Scientist: The target is the 3-hydroxyacyl-ACP dehydratase FabZ from Eubacteriales.

Target sequence: MMEKEEIKKILPHREPLLLVDRVTELQLPDRIEAEVDIQKDWQIFQGHFPEQPILPGIYIMESMAQTADILLLLSEQNRGKLPLFFQVSQMRFYHPVYPGARLYLSAQLISDAGNGMYDCRVTAKTDAGRAAVGVITLAMKAKSE

Starting binder: GSSFEELLRKLRARFNTEGIPVSIRMDPDSLEVNVRPEDFDEDDEKNYEIFYEILEFVFDEAFLAWIELRKQ

Colleague: Every structure and every effect on binding here is computed, not measured in an experiment.

Scientist: The first step is E42I in a binder loop. The glutamate touches target M117, and its backbone hydrogen-bonds to target K141. What happens?

Colleague: Predicted affinity is about the same, so the starting design remains the reference, our best so far. The isoleucine trades both contacts for target L84, which may compensate, while binder Y48 loses target A139 and K141.

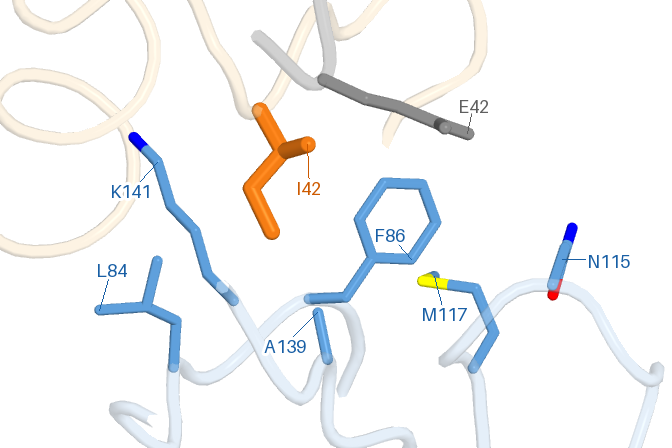
E42I near target L84, M117 and K141, with the old side chain gray, the new one orange and target residues blue. Here and below, any dashes link polar atoms that lie close in one sampled model; some don't hold up in repeat predictions, and the text doesn't count them.

Scientist: What about F63H, in the binder's second helix? The phenylalanine rests against target G57, I60 and F93.

Colleague: It is a poorer predicted binder. Histidine keeps target G57 and F93 but loses I60. A smaller, more polar ring probably suits this nonpolar patch less well.

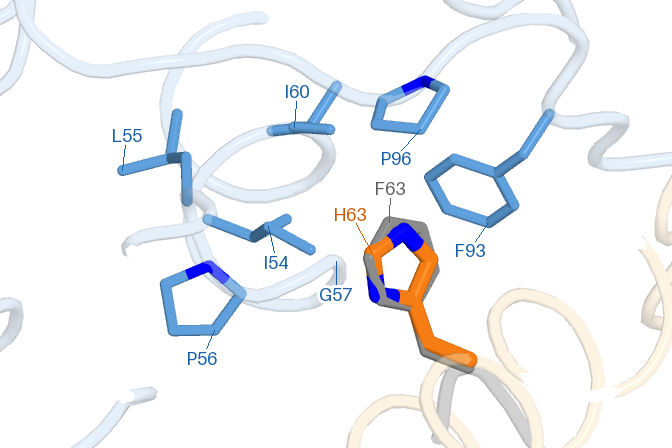
F63H with target G57, I60 and F93.

Scientist: Next is P37A, at a binder loop proline lying against target F86 and Q87.

Colleague: Predicted binding hardly moves, and the reference stays. Alanine reaches only target F86, suggesting that the Q87 contact adds little.

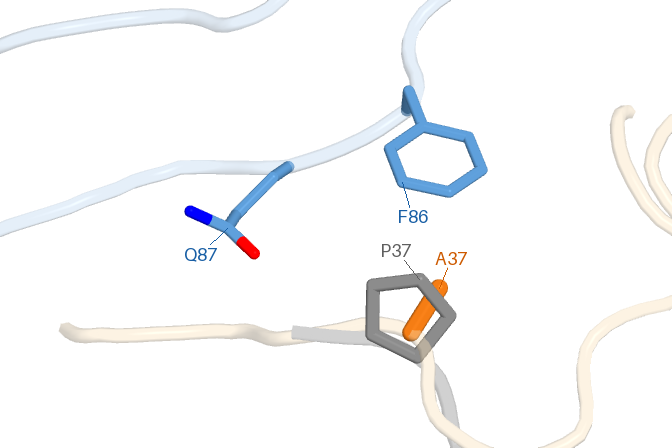
P37A beside target F86 and Q87.

Scientist: And L64D? That leucine, in the binder's second helix, touches target F49.

Colleague: This one is predicted to bind better and becomes the reference. Aspartate keeps the F49 contact and adds a hydrogen bond to target H48, a partnership leucine's side chain cannot offer and a likely source of the gain. Binder F59 also picks up target V88, and binder F63 picks up target P56.

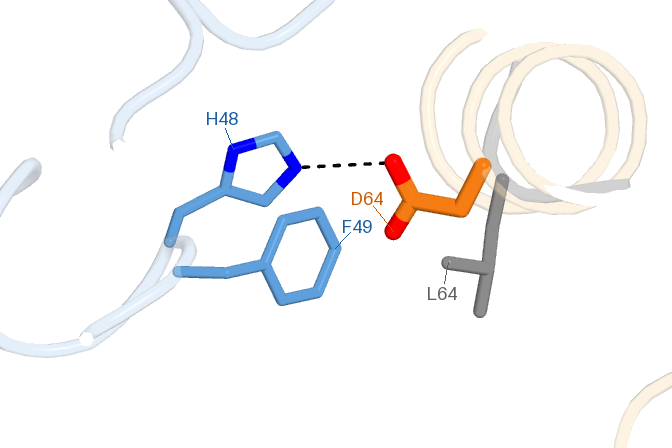
L64D beside target H48 and F49.

Scientist: Now E42M with R70E. Binder E42 still meets target M117 and K141, while R70, late in the second helix, only grazes target Y94, H95 and P96.

Colleague: Predicted affinity is lower, so neither is kept. Methionine retains the backbone bond to target K141 but exchanges M117 for F86, and the new glutamate brushes target Y94 and P96. Binder F40 loses target F86, and binder F51 loses target Q87. Either mutation could be responsible.

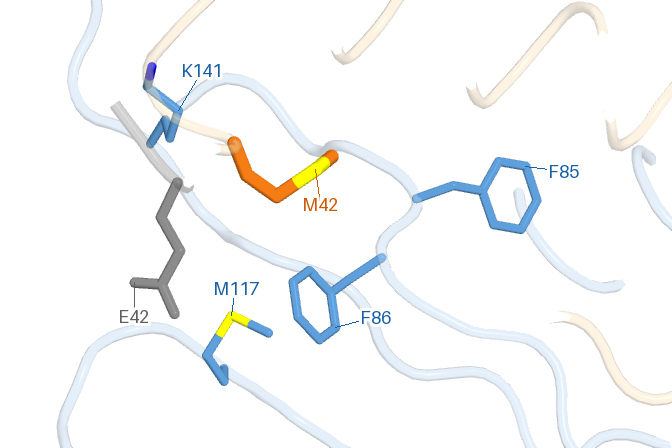
E42M near target F86, M117 and K141.

Scientist: How does W66L fare? This tryptophan in the binder's second helix lies along target F93, Y94 and H95.

Colleague: It is predicted to bind far worse, and the binder can no longer be placed reliably. I infer that leucine is too small to replace the broad ring spanning those residues.

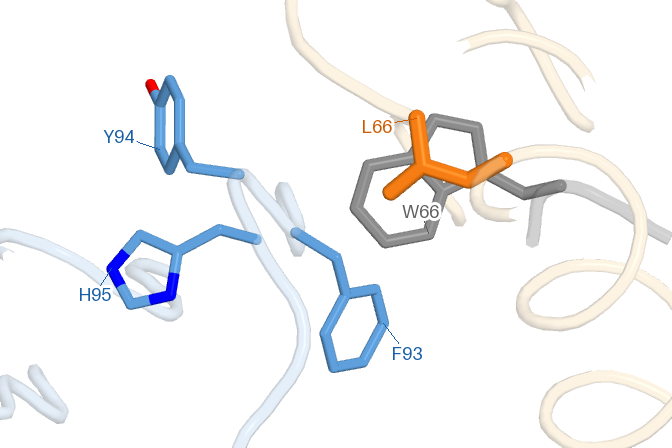
W66L with target F93, Y94 and H95.

Scientist: Then P37E, again replacing the binder proline next to target F86 and Q87.

Colleague: There is no real change in predicted affinity, and the proline stays. Glutamate makes no lasting contact with the target, so the proline's contacts look dispensable.

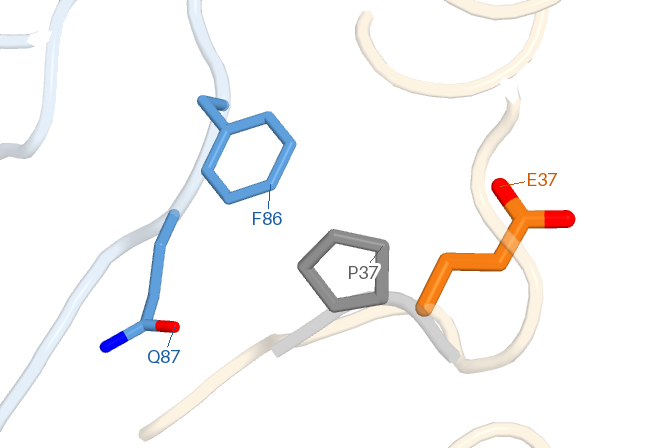
P37E near target F86 and Q87.

Scientist: L31V is in the binder's second strand. The leucine touches target F93, and their backbones are hydrogen-bonded.

Colleague: The two are predicted to bind about equally, so the reference holds. Valine preserves both interactions, and binder S30 gains a hydrogen bond to target R92. Strand pairing uses the backbone, which may explain why a similar side chain serves.

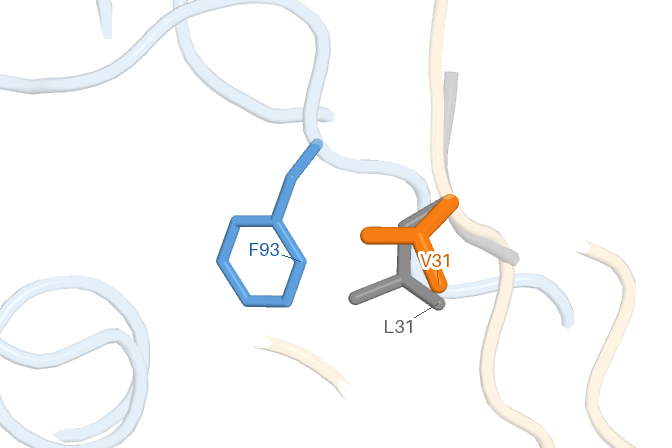
L31V beside target F93.

Scientist: What does Y48A do? The tyrosine, in the binder's second helix, contacts target L84, A139 and K141.

Colleague: It makes a poorer predicted binder. Alanine reaches only target L84. Binder E42 also loses target M117 and K141, and binder E45 loses its hydrogen bond to target S144. The ring probably both fills space and steadies its neighbors.

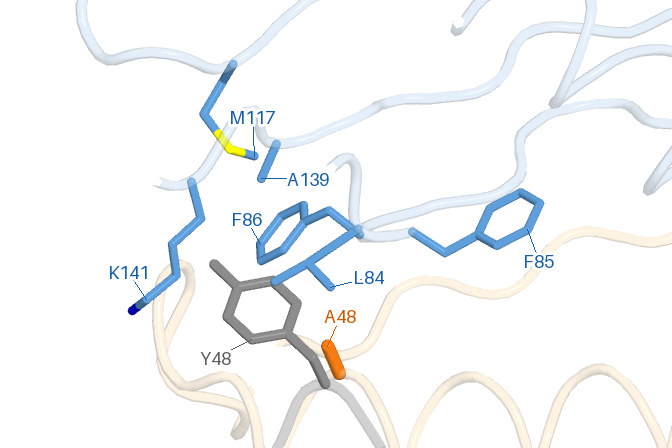
Y48A with target L84, A139 and K141.

Scientist: In the same binder helix, F59W replaces a phenylalanine nestled among target I58, M61, V88, M91 and F93.

Colleague: Predicted affinity is lower. Tryptophan keeps target I58, M61 and F93 and gains G57, but loses V88 and M91. The larger ring seems to fit this hydrophobic pocket differently, leaving one side uncovered.

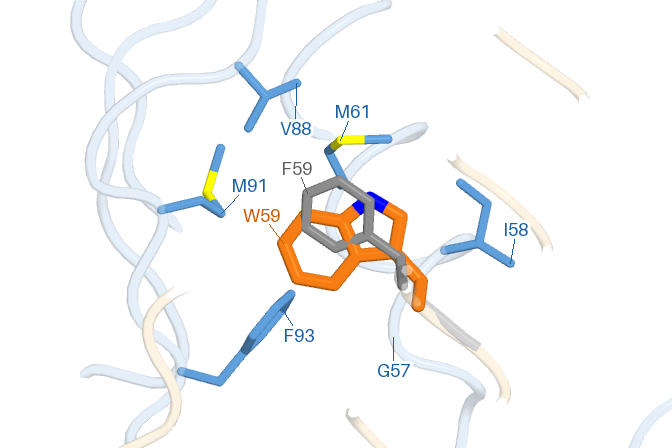
F59W among target G57, I58, M61, V88, M91 and F93.

Scientist: P37A comes up again, now with L64D present. The binder proline still touches target F86 and Q87.

Colleague: Once more predicted binding is level, and the mutation is not kept. Alanine touches only target F86. Binder Y48 gains target F86 while binder E45 loses target S144, shifts that may offset each other.

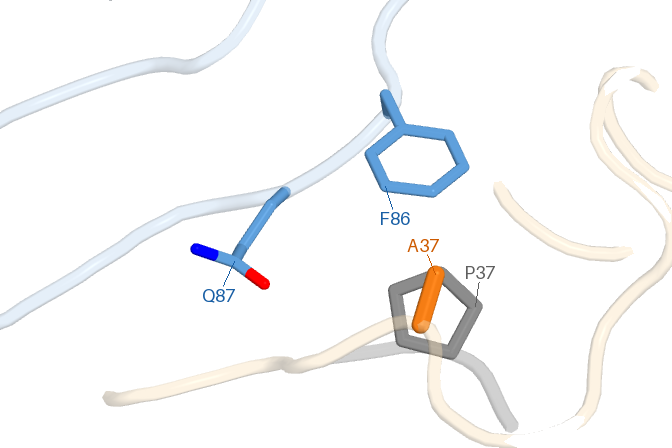
P37A with target F86 and Q87.

Scientist: What about E42G together with F59Y? Binder E42 meets target M117 and K141, and binder F59 occupies the pocket between target I58 and F93.

Colleague: The pair is predicted to bind worse. Glycine has no stable target contact, and tyrosine keeps target I58, M91 and F93 but loses M61 and V88. A looser loop or a hydroxyl in a greasy pocket could each cost something, and this step cannot separate them.

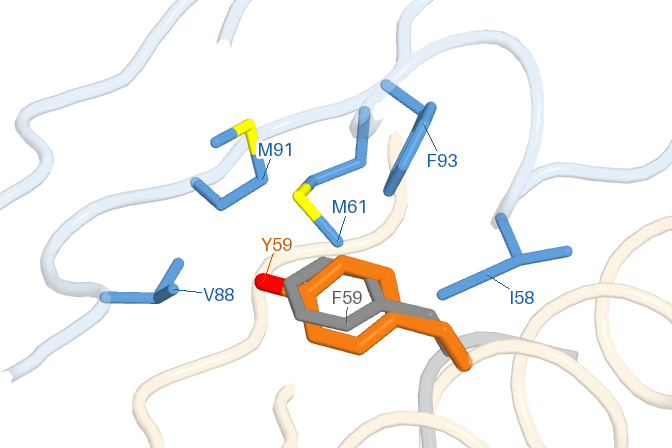
F59Y among target I58, M61, V88, M91 and F93.

Scientist: Next come R9E and S30V. R9, in the binder's first helix, has no persistent target contact. S30, in its second strand, touches target Y94.

Colleague: That gives a better predicted binder, and both mutations enter the reference. Valine touches target R92 as well as Y94, while the glutamate makes no steady contact. Valine favors strands and adds nonpolar surface, which could help, but the charge reversal may contribute too.

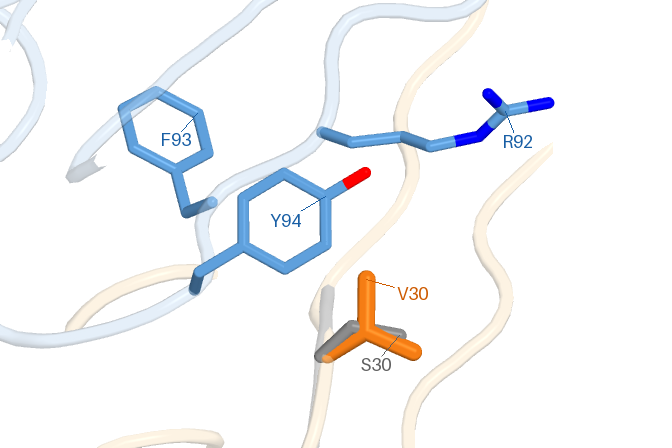
S30V beside target R92, F93 and Y94.

Scientist: And P37I, at the binder proline adjoining target F86 and Q87?

Colleague: Here predicted affinity is lower. Isoleucine touches only target F86, and binder E42 loses target F86 and M117. Since alanine and glutamate are tolerated, losing proline is unlikely to be the cause. The bulky branch next to the backbone may disturb the loop.

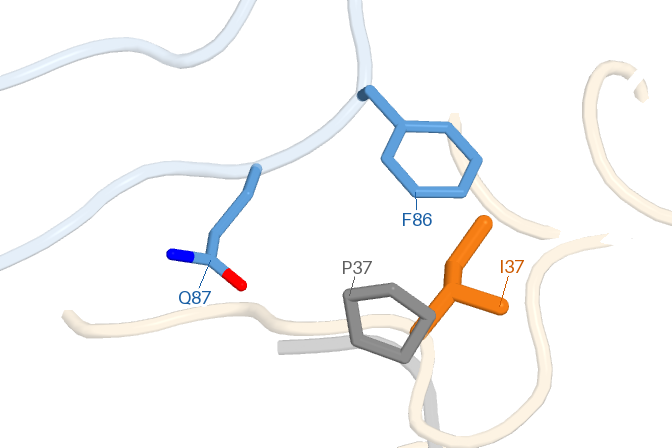
P37I beside target F86 and Q87.

Scientist: Now D29L with F51I. Binder D29, in a loop, just skims target F93 and Y94. Binder F51, in the second helix, lies across target F85, F86 and Q87.

Colleague: This is a far poorer predicted binder, with no trustworthy placement on the target. I suspect the loss of the ring against that target strand, but D29L could also upset the loop leading into the binder's pairing strand.

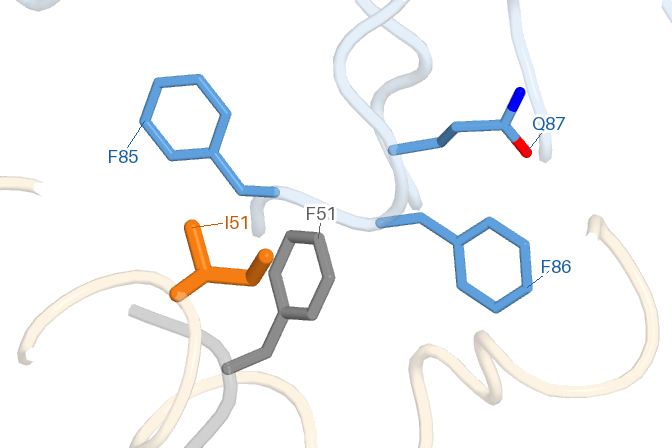
F51I near target F85, F86 and Q87, with the variant laid onto the earlier design's pose.

Scientist: V33I is in the binder's second strand, where the valine's backbone hydrogen-bonds to that of target M91.

Colleague: Predicted affinity is higher, and this becomes the reference. Isoleucine makes the same backbone bond and no new contact, so the contacts don't explain the gain. Its extra carbon might improve packing around the strand.

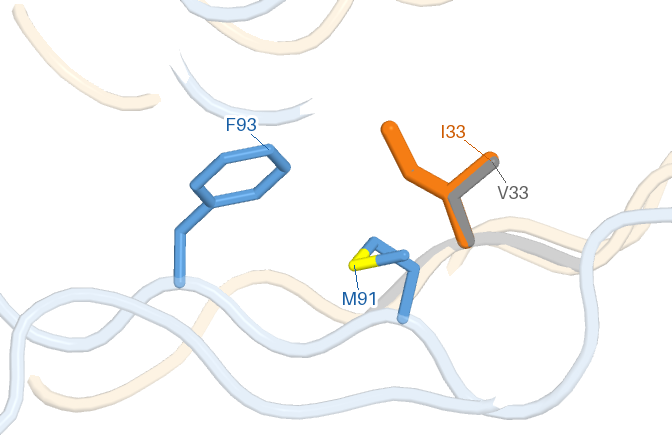
V33I with target M91 and F93.

Scientist: What happens with F63R? Binder F63 now touches target I54, P56, G57, I60 and F93.

Colleague: The variant is predicted to bind much worse. Arginine hydrogen-bonds to the backbone of target L55 and keeps G57 and F93, but loses I54, P56 and I60. Binder F59 also loses target I58, and binder I67 loses target P96. As with histidine, polarity seems costly here, even with a new hydrogen bond.

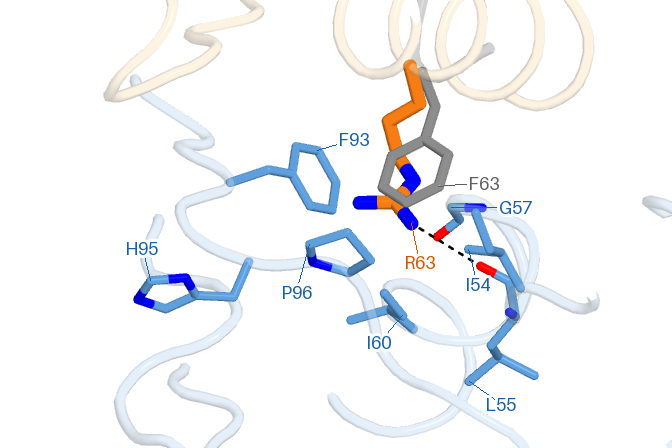
F63R among target I54, L55, G57, I60 and F93.

Scientist: Then V35M, in the binder's second strand. The valine pairs with target V88 through the backbone.

Colleague: Predicted affinity is essentially unchanged, and the valine stays. Methionine keeps the pairing, which is probably what matters here. Binder L55 loses target V88, while binder E56 and D60 gain target I58.

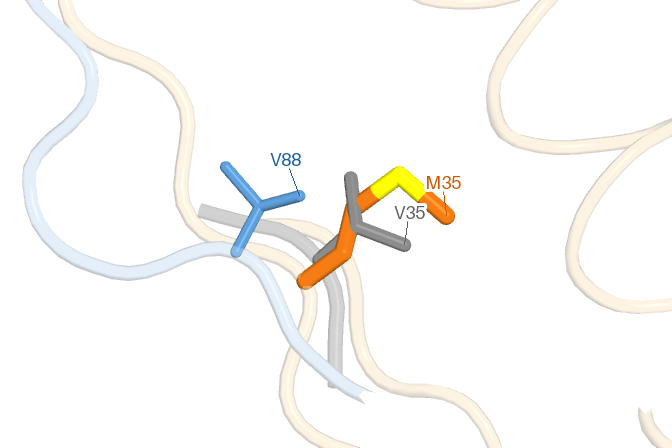
V35M beside target V88.

Scientist: And F59N, replacing the binder ring that sits among target I58, M61, V88, M91 and F93?

Colleague: Predicted affinity is far lower, and no dependable binding arrangement emerges. A small polar amide would probably leave the pocket underfilled. Together with the tryptophan result, this suggests that both shape and nonpolar character matter.

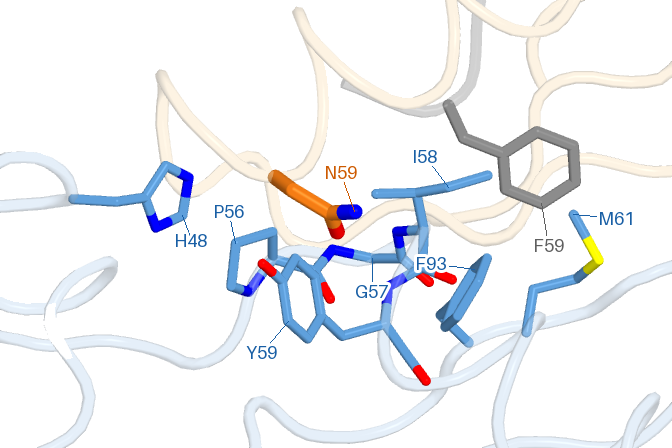
F59N near target I58, M61 and F93, with the variant laid onto the earlier design's pose.

Scientist: Which design is best overall?

Colleague: The one carrying R9E, S30V, V33I and L64D. It is a far better predicted binder than the start, with a confidently modelled interface.

Final binder: GSSFEELLEKLRARFNTEGIPVSIRMDPDVLEINVRPEDFDEDDEKNYEIFYEILEFVFDEAFDAWIELRKQ

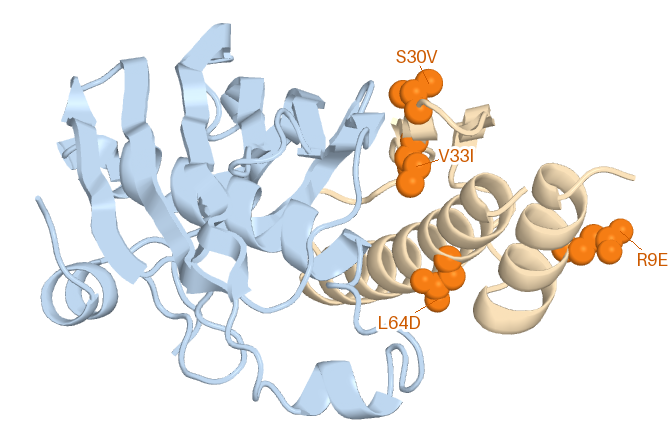
The final complex, with the target pale blue, the binder pale orange and side chains that differ from the start as orange spheres.

Scientist: So what does this target want from a binder?

Colleague: The predictions favor a strand and a helix working together. Binder positions 31, 33 and 35 pair through the backbone with target F93, M91 and V88. All carry nonpolar side chains, with isoleucine preferred to valine at 33, and binder E32 forms a salt bridge with target R92.

On the binder's helix, they favor phenylalanine at 59 for the pocket around target M61 and M91, phenylalanine at 63 against target I60 and F93, tryptophan at 66 along target F93 to H95, and tyrosine at 48 by target L84 and K141. Aspartate at 64 supplies a polar partner for target H48. Binder F51, V30 and E9 are also favored, though the evidence comes only from paired mutations.

The binder's loop tolerates alanine or glutamate at 37 and isoleucine at 42. The predictions argue against isoleucine at 37, shrinking the rings at 48 or 66, enlarging the one at 59, and putting polar side chains at 59 or 63.